Sequence changes in an antibody Fv facing a ribbon-helix-helix antitoxin protein from Paenibacillaceae

The binder covers a charged, largely helical surface of its target, together with the loops beside it. The target is the antitoxin component of a toxin-antitoxin system, a ribbon-helix-helix domain protein; the binder is an antibody Fv with a heavy chain (HC) and a light chain (LC). Every structure here is modelled, and every effect on binding comes from a computed interface score, not from an experiment.

Target sequence: MSFDDLLKELQGQKSVQEDPDNISLEKLFNESFMRKHSSHSSFGDFVVKGNFQVETHEDIDNIPDELFDRHVSRETDFPDWKSMLEQAKADHAAAMK

Starting binder, HC then LC: VH: EVQLVESGGGLVKPGGSLRLSCAASGFTFSKDWMHWVRQAPGKGLEWVSSISYNGRYTYYADSVKGRFTISRDNSGNSLFLQMNSLRVEDTAVYYCAREGELIVGGQNTIALDNWGQGTLVTVSS VL: QSVLTQTPSASGTPGQRVTISCSGSRSNIGKQYVYWFQQFPGAAPQLLIYRNNERPSGVPARFSGSKSDTSASLAISGLRSEDEAHYYCAALDRSIKGYVFGGGTKVTVL

In silico complex, binder last:
Amino acid sequence: MSFDDLLKELQGQKSVQEDPDNISLEKLFNESFMRKHSSHSSFGDFVVKGNFQVETHEDIDNIPDELFDRHVSRETDFPDWKSMLEQAKADHAAAMK
Amino acid sequence: EVQLVESGGGLVKPGGSLRLSCAASGFTFSKDWMHWVRQAPGKGLEWVSSISYNGRYTYYADSVKGRFTISRDNSGNSLFLQMNSLRVEDTAVYYCAREGELIVGGQNTIALDNWGQGTLVTVSS
Amino acid sequence: QSVLTQTPSASGTPGQRVTISCSGSRSNIGKQYVYWFQQFPGAAPQLLIYRNNERPSGVPARFSGSKSDTSASLAISGLRSEDEAHYYCAALDRSIKGYVFGGGTKVTVL
């Protein structure tokens, strides 16, 4: 986090400019979402079940799609990562209203 | 021993219908994605359709969308392909294939590791 | 038209090395694992290579796979008469949401 980022957060500007495409995995996949769509209480537990090391969206982009998509389909009610991510973004946007 | 046995092929006129079956044994059928792949006489392999392990998600090649329906009965260890509005271009041997899970270096991977013998569908007037 | 572009034929004498190419795109080979299948006349395809370069049990070490960017290659070293067959590359495709295959390569042992 840069000093400029910290300053903007203290002034409240960063929260106003939050954008669904830049939302962290932690915010998107909160406990409510994970319990609704899987048997896991957190995204971390979901990831660990598949023996993946994931903290950022880029980490997932580096996993072959078939590995992560099949993990999603086995552990959640989604067919693939894209569908899971889109639902989480939609839920987050609805909650911001 | 994993076994997949297709049946239900035959000769049918254009516009007709056929229902293919694939009987599975020797593995936990309800844990694996299943696929239909076809091969026209003298031609290559063409993916037709896929179904998730629980039947909730289905996918189709553009050439068969709206005409073919994949389904499964997990209690009866069976995969199905309902083929409607058949065309001469659908003439092929139809294979069912298992997407099995393998573990390599402590991580799951997948492969189309078992195929049935195929069943011939001939669409001709 | 196959989605993946394969060498249509290849040949060699016993003991030689034969290489088959397979070309795809970012929606398939570029982001997914490559598979190879061997098919003898009148028989179903059999898995030969998975995860780009892994061999299932029973596949001899003289079969090897490789992948670079959006292309893949299958090599058969020490060619034998029993290797005469058709060979297909395959991968999952993001856009189609299913498997895509090459057109096949007929390997002839001279």

Residues are numbered sequentially along each chain. In the starting model, acidic HC residues face basic target residues: E99 pairs with R70 and E101 with R74. On the LC side the charges are reversed, with R94 pairing with target D65. Between them, HC W33 and I110 and LC Y33 and L92 lie against the target helix, LC Y35 hydrogen-bonds to target E66, and HC Y57 reaches the loop at D77 to P79. Each step below is compared with the template, the best design so far.

1. Introduced into this binder, E to Y at position 99 and Q to K at position 107, both in CDR-H3, are a large predicted setback for binding. The template is kept. E99 forms a salt bridge with target R70, while Q107 makes only slight contact with G50, N51, F52 and L67. The variant is not placed reliably, so its own contacts stay unknown. Tyrosine has no charge to offer R70, which may contribute, but the two mutations are not separated.

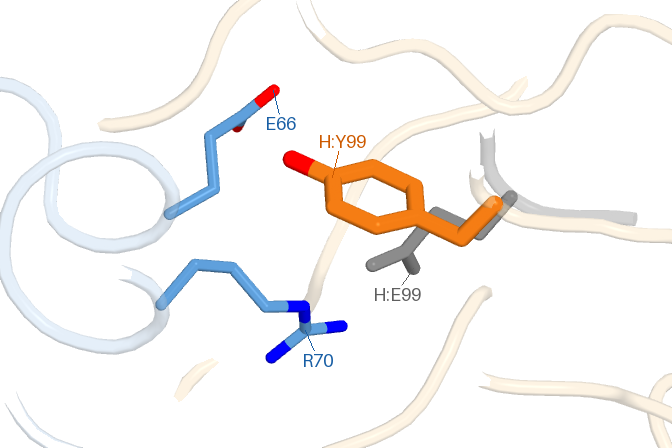
HC E99 (gray) and Y99 (orange), with the variant laid onto the template's pose and target residues E66 and R70 in blue. These views use one predicted model apiece and draw its polar contacts as dashes; a bond that most other predictions lack is treated as absent in the text.

2. Predicted affinity for the target after Q to H at position 32 and R to N at position 94, in CDR-L1 and CDR-L3: reduced. Neither mutation is carried forward. Both original residues contact target D65: Q32 by hydrogen bonding, with a further bond to the backbone of E66, and R94 through a salt bridge. The new contacts cannot be read with confidence. Asparagine is neutral, so the loss of charge pairing with D65 is a plausible factor.

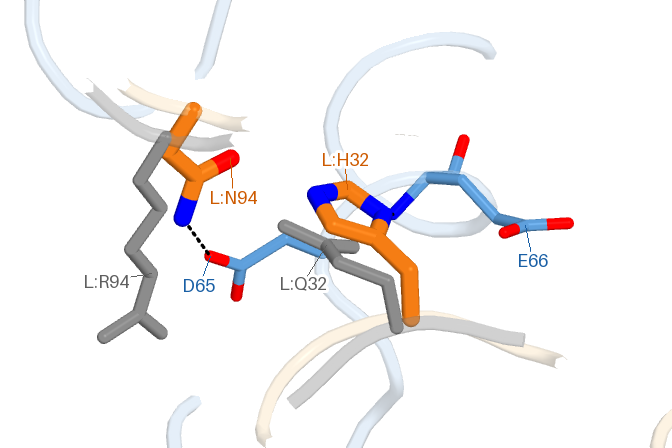
LC Q32H and R94N beside target residues D65 and E66.

3. Modelled scoring of R to G at position 56 and Y to N at position 57, both in CDR-H2, places the pair far below the template, which stands. R56 has only a slight contact with target D77. Y57 does more, hydrogen-bonding to the backbone of D77 and lying against F78 and P79. The variant's pose is uncertain. Asparagine is smaller and more polar than tyrosine, so it probably covers F78 and P79 less well.

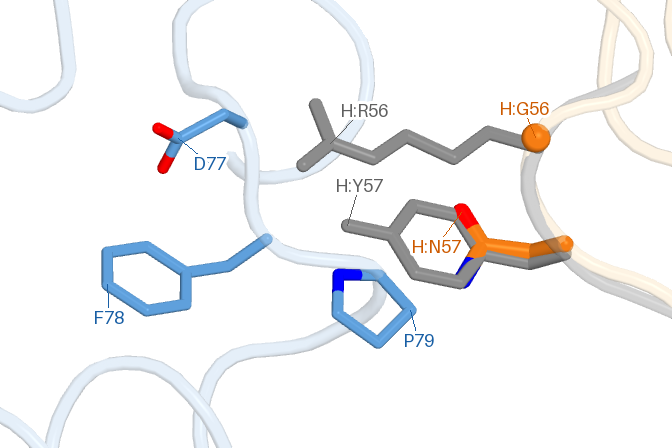
HC R56G and Y57N, laid onto the template's pose, near target residues D77, F78 and P79.

4. Introduced into this binder, Q to R at position 32 and H in place of R at position 94, both in the LC, are a large predicted setback for binding. The template does not change. The same two contacts with target D65 are at stake, and again no dependable pose shows what replaces them. Histidine is at most weakly charged at neutral pH, so it is likely a poorer partner for D65 than arginine. The effect of R32 cannot be told apart from it.

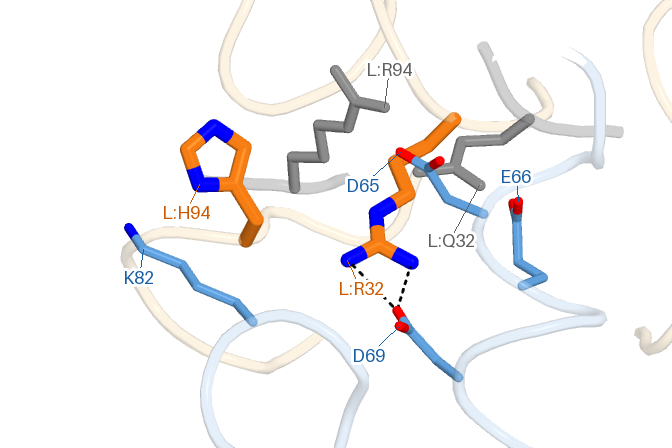
LC Q32R and R94H with target residues D65, E66, D69 and K82.

5. Predicted affinity for the target after W to Y at position 33, N to F at position 108 and I to P at position 110, all in the HC: improved. All three mutations enter the template. Y33 stays against target R70 and adds a hydrogen bond to S73, which tryptophan did not make. F108 keeps the slight contact with L67, and P110 lies against E66 and L67 instead of E66 and R70. Elsewhere, LC K31 gains a salt bridge with D61 and a hydrogen bond to N62, while the LC Y33 backbone loses its bond to E66. The tyrosine hydroxyl may help, though no single mutation can be credited.

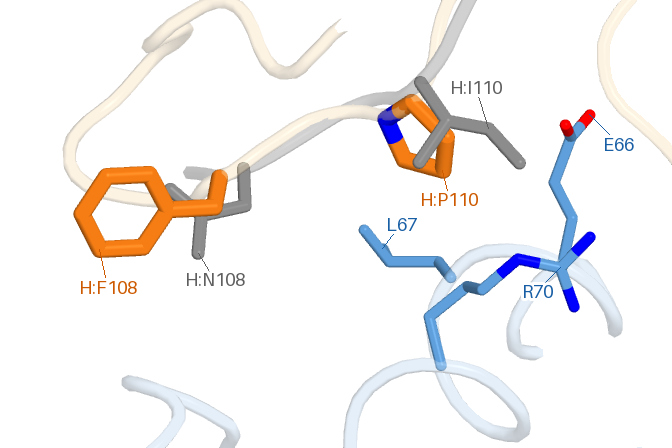
HC N108F and I110P with target residues E66, L67 and R70.

6. Modelled scoring of Y to I at HC position 57, P to K at HC position 110 and K to E at LC position 31 places the triple variant far below the template. None is retained. Y57 bonds to the backbone of target D77 and covers P79, P110 touches E66 and L67, and LC K31 pairs with D61. The new arrangement is unresolved. Glutamate at LC position 31 would set a negative charge near D61, a likely source of repulsion, but the three changes are confounded.

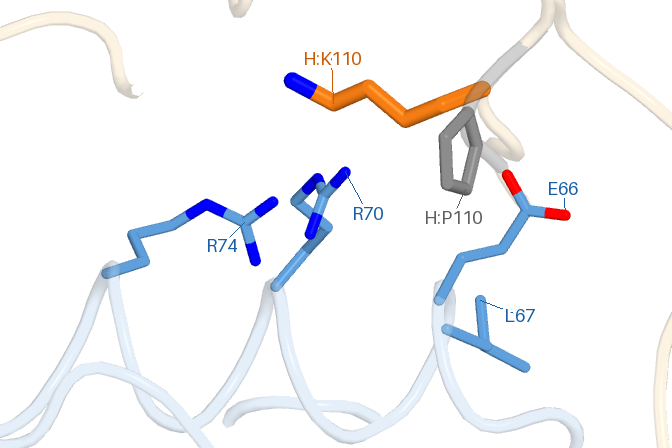
HC P110K, laid onto the template's pose, near target residues E66, L67, R70 and R74.

7. Introduced into this binder, Y to L at position 57 and P to Q at position 110, both in the HC, are a large predicted setback for binding. The template remains as before. The contacts at risk are those of Y57 with target D77 and P79 and of P110 with E66 and L67. With no trustworthy pose, their fate is unknown. Glutamine is more polar than proline and may suit L67 less, but the model does not show which mutation matters.

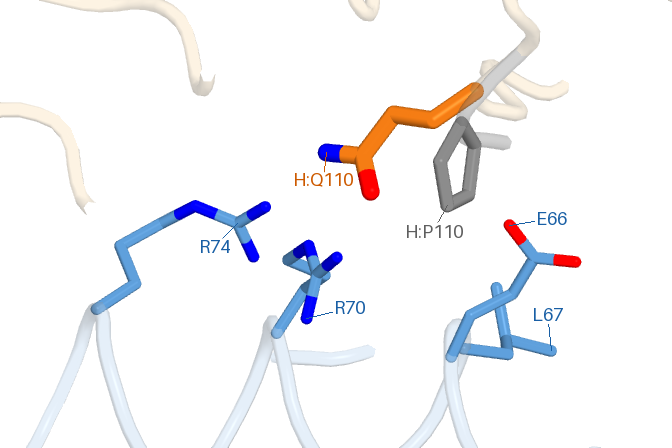
HC P110Q, laid onto the template's pose, near target residues E66, L67, R70 and R74.

8. Predicted affinity for the target after Y to R at HC position 33, Q to P at HC position 107 and Y to F at LC position 35: greatly reduced. The template is unchanged. HC Y33 contacts target R70 and S73, Q107 hydrogen-bonds to the backbone of N51, and LC Y35 bonds to E66. The variant's contacts are not defined. Arginine at position 33 would bring a positive charge to R70, which probably repels it; the other two changes may also contribute.

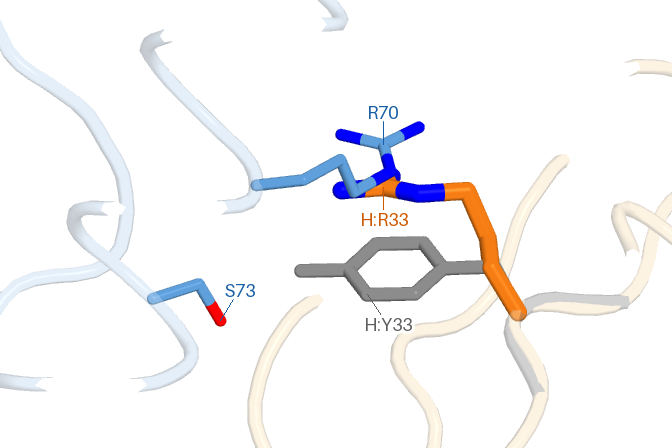
HC Y33R, laid onto the template's pose, with target residues R70 and S73.

9. Modelled scoring of Y to W at HC position 33 and Y to D at LC position 35 places the pair far below the template, and both are dropped. HC Y33 bonds to target S73 and rests on R70; LC Y35 bonds to E66 and lies against it. No reliable pose is available for the replacements. Aspartate near E66 would put two negative charges together, a likely penalty, though the tryptophan's share is unknown.

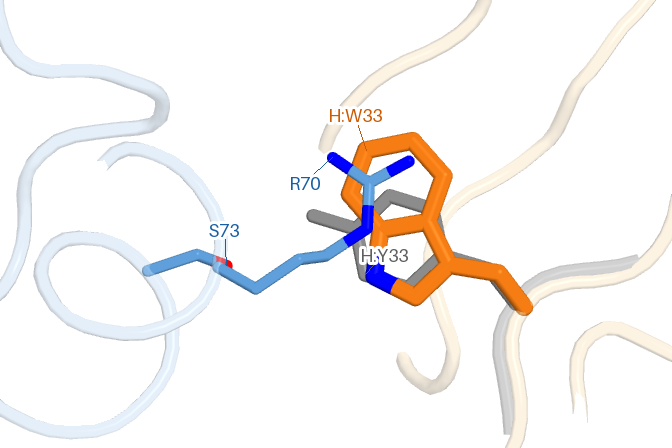
HC Y33W, laid onto the template's pose, with target residues R70 and S73.

10. Introduced into this binder, Y to L at HC position 57 and Y to F at LC position 33 are a predicted improvement for binding. Both join the template. L57 gives up the hydrogen bond to the backbone of target D77 but lies against P79 and D80. LC F33 keeps P64 and L67 and leaves E66. The HC also gains a G105 backbone bond to N51, while LC K97 loses its salt bridge with D80. Apolar side chains plausibly suit the prolines and L67, but the two effects are not isolated.

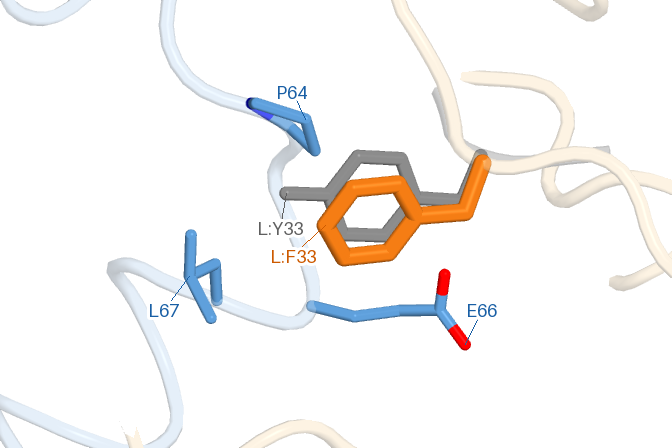
LC Y33F with target residues P64, E66 and L67.

11. Predicted affinity for the target after L to W at position 57 and E to L at position 101, both in the HC: reduced. The template keeps L57 and E101. W57 covers target F78 and P79, so contact with this loop persists. E101, however, gives up its salt bridge with R74, and L101 only grazes that residue. An uncharged side chain cannot pair with R74, which likely outweighs new contacts such as HC Y33 with S73.

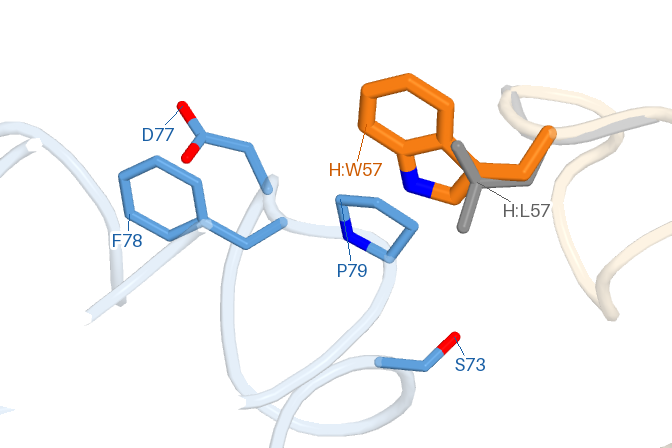
HC L57W, with the old binder laid onto the new pose, near target residues S73, D77, F78 and P79.

12. Modelled scoring of E to Q at position 101 and Q to M at position 107, both in CDR-H3, places the pair far below the template, which is retained. Q101 has only slight contact with target R74 in place of the salt bridge. M107 touches N51 but loses both the hydrogen bond to its backbone and the contact with L67. Glutamine is close to glutamate in size but neutral, so charge is a probable factor at position 101, alongside the change at 107.

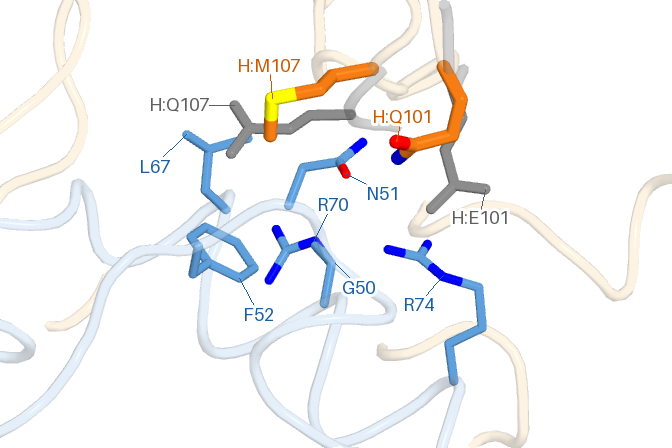
HC E101Q and Q107M with target residues G50, N51, F52, L67, R70 and R74.

13. Introduced into this binder, Y to F at HC position 53, R to F at LC position 94 and Y to S at LC position 99 are a large predicted setback for binding. None is adopted. HC Y53 hydrogen-bonds to target S73, LC R94 pairs with D61 and D65, and LC Y99 bonds to E66 and lies against it. The replacement contacts are unclear. Phenylalanine cannot pair with the two aspartates, a likely part of a loss shared among three sites.

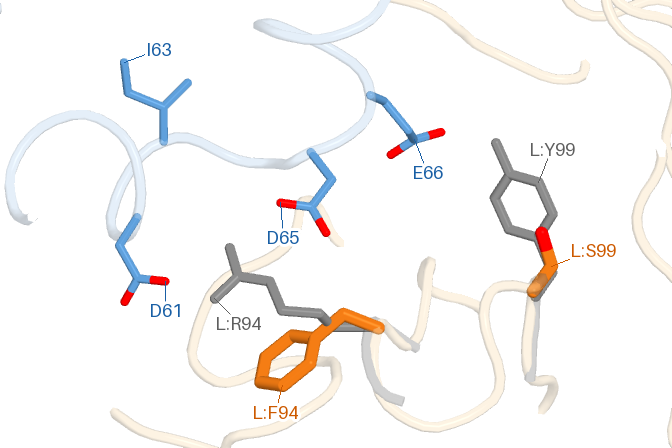
LC R94F and Y99S, laid onto the template's pose, with target residues D61, I63, D65 and E66.

14. Predicted affinity for the target after E to D at HC position 99 and Y to F at LC position 35: greatly reduced. The template stays in place. D99 still pairs with target R70 and still sits near the like-charged E66. LC F35 has no steady contact, whereas Y35 bonds to E66. LC K31 and R94 also lose their salt bridges with D61. Phenylalanine lacks the hydroxyl needed for the E66 bond, a plausible cause, though the shorter D99 may matter too.

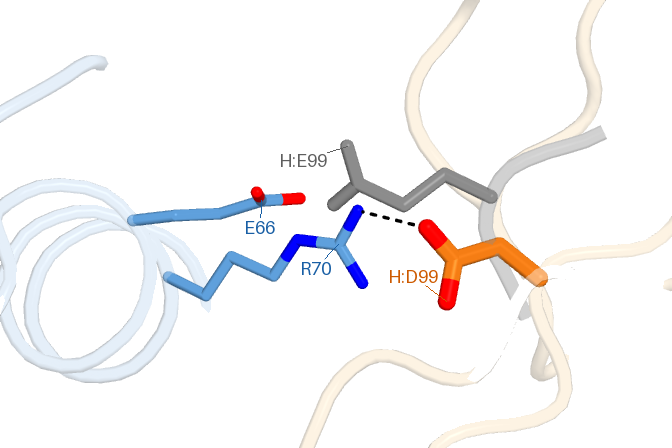
HC E99D with target residues E66 and R70.

15. Modelled scoring of Q to H at position 107 and P to K at position 110, both in CDR-H3, places the pair far below the template, so neither is kept. Q107 bonds to the backbone of target N51 and touches L67; P110 lies against E66. The variant has no well-defined pose. The contacts do not explain the size of the loss, since lysine's charge could in principle suit E66.

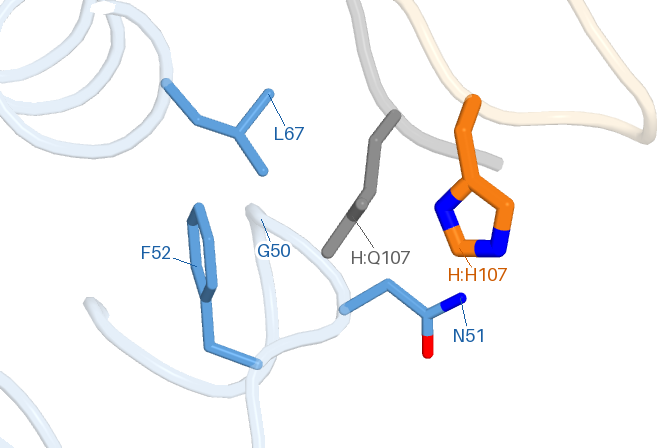
HC Q107H, laid onto the template's pose, with target residues G50, N51, F52 and L67.

16. Introduced into this binder, Y to K at HC position 59 and L to Y at LC position 92 are a predicted improvement for binding. Both are carried forward. HC Y59 has only a slight contact with target D80, and K59 has no steady one. LC Y92 lies against D65 as well as E66, where L92 reached E66 alone. HC Y33 regains its bond to S73, and LC R94 also lies against D65. The larger aromatic ring may account for the wider contact, but the contribution of K59 is unresolved.

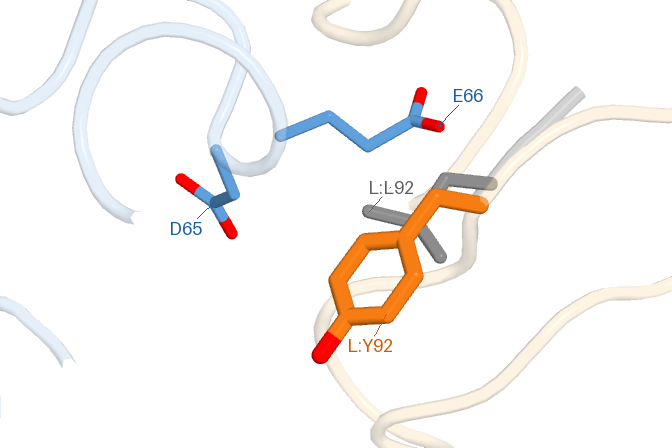
LC L92Y with target residues D65 and E66.

17. Predicted affinity for the target after L to R at position 57, G to Q at position 106 and P to E at position 110, all in the HC: greatly reduced. The template is not altered. The binder settles in a different pose, where R57 bonds to the backbone of target R74 and lies against E75, Q106 has no steady contact, and the E110 backbone bonds to R70. Arginine is a poor match for the apolar surface of P79 that L57 covers, but the shifted pose prevents a site-by-site explanation.

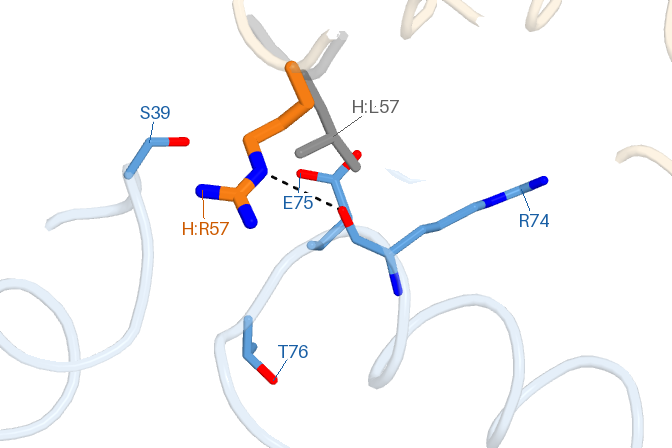
HC L57R, with the old binder laid onto the new pose, near target residues S39, R74, E75 and T76.

18. Modelled scoring of Y to W at HC position 33, L to H at HC position 57 and F to D at LC position 33 places the triple variant far below the template, which is kept. HC Y33 holds target R70 and S73, HC L57 covers P79 and D80, and LC F33 lies against P64 and L67. The new contacts are not reliably modelled. A charged aspartate is likely unfavorable beside P64 and L67, though it is only one of three changes.

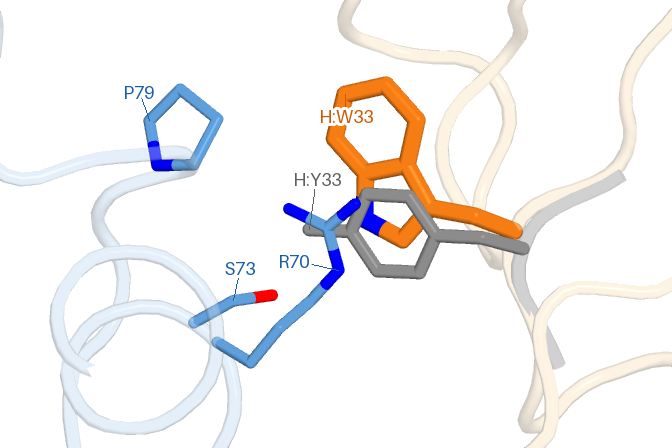
HC Y33W, laid onto the template's pose, with target residues R70, S73 and P79.

The best design overall is the template from step 16, predicted to be far better than the starting binder. It carries Y33, L57, K59, F108 and P110 in the HC, and F33 and Y92 in the LC.

Final binder, HC then LC: VH: EVQLVESGGGLVKPGGSLRLSCAASGFTFSKDYMHWVRQAPGKGLEWVSSISYNGRLTKYADSVKGRFTISRDNSGNSLFLQMNSLRVEDTAVYYCAREGELIVGGQFTPALDNWGQGTLVTVSS VL: QSVLTQTPSASGTPGQRVTISCSGSRSNIGKQFVYWFQQFPGAAPQLLIYRNNERPSGVPARFSGSKSDTSASLAISGLRSEDEAHYYCAAYDRSIKGYVFGGGTKVTVL

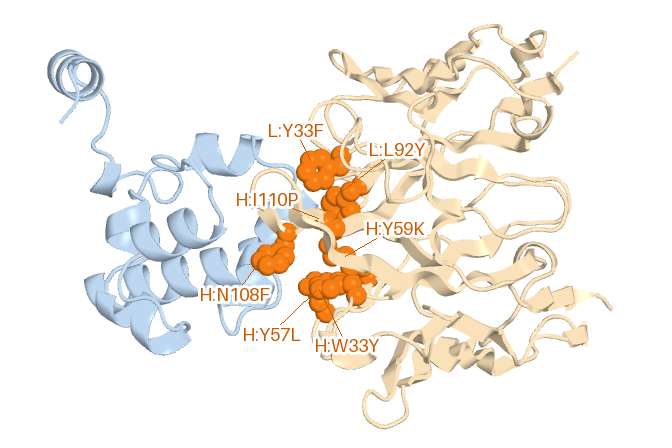
The whole final complex, with the target in pale blue, the binder in pale orange and the side chains that differ from the start as orange spheres.

What this target wants from a binder is, first, matched charge. The predictions favor acidic HC residues at 99 and 101, facing target R70 and R74, and basic LC residues at 31 and 94, facing D61 and D65. Every variant that neutralizes or reverses one of these charges scores worse, always in company with another mutation. Charge alone may not suffice, since the step with D99 also fails while keeping its salt bridge.

Second, the predictions favor tyrosines where a ring and a hydroxyl both find partners: HC 33 at R70 and S73, and LC 35 and 99 at E66. LC Y92 adds aromatic cover over D65 and E66. HC Q107, which bonds to the backbone of N51, is best left alone, as lysine, proline, methionine and histidine all appear in losing combinations.

Third, apolar side chains suit the proline-containing edges: LC F33 at P64 and L67, and HC L57 at P79. Leucine at HC 57 appears in one losing pair and one winning pair, so its value depends on its companions. Proline is favored at HC 110, where lysine, glutamine and glutamate all accompany losses.

The changes to avoid are acidic residues near D61 or E66, added positive charge near R70, and polar or charged replacements at the apolar edges. Because every step combines mutations, these remain predicted tendencies, not isolated effects.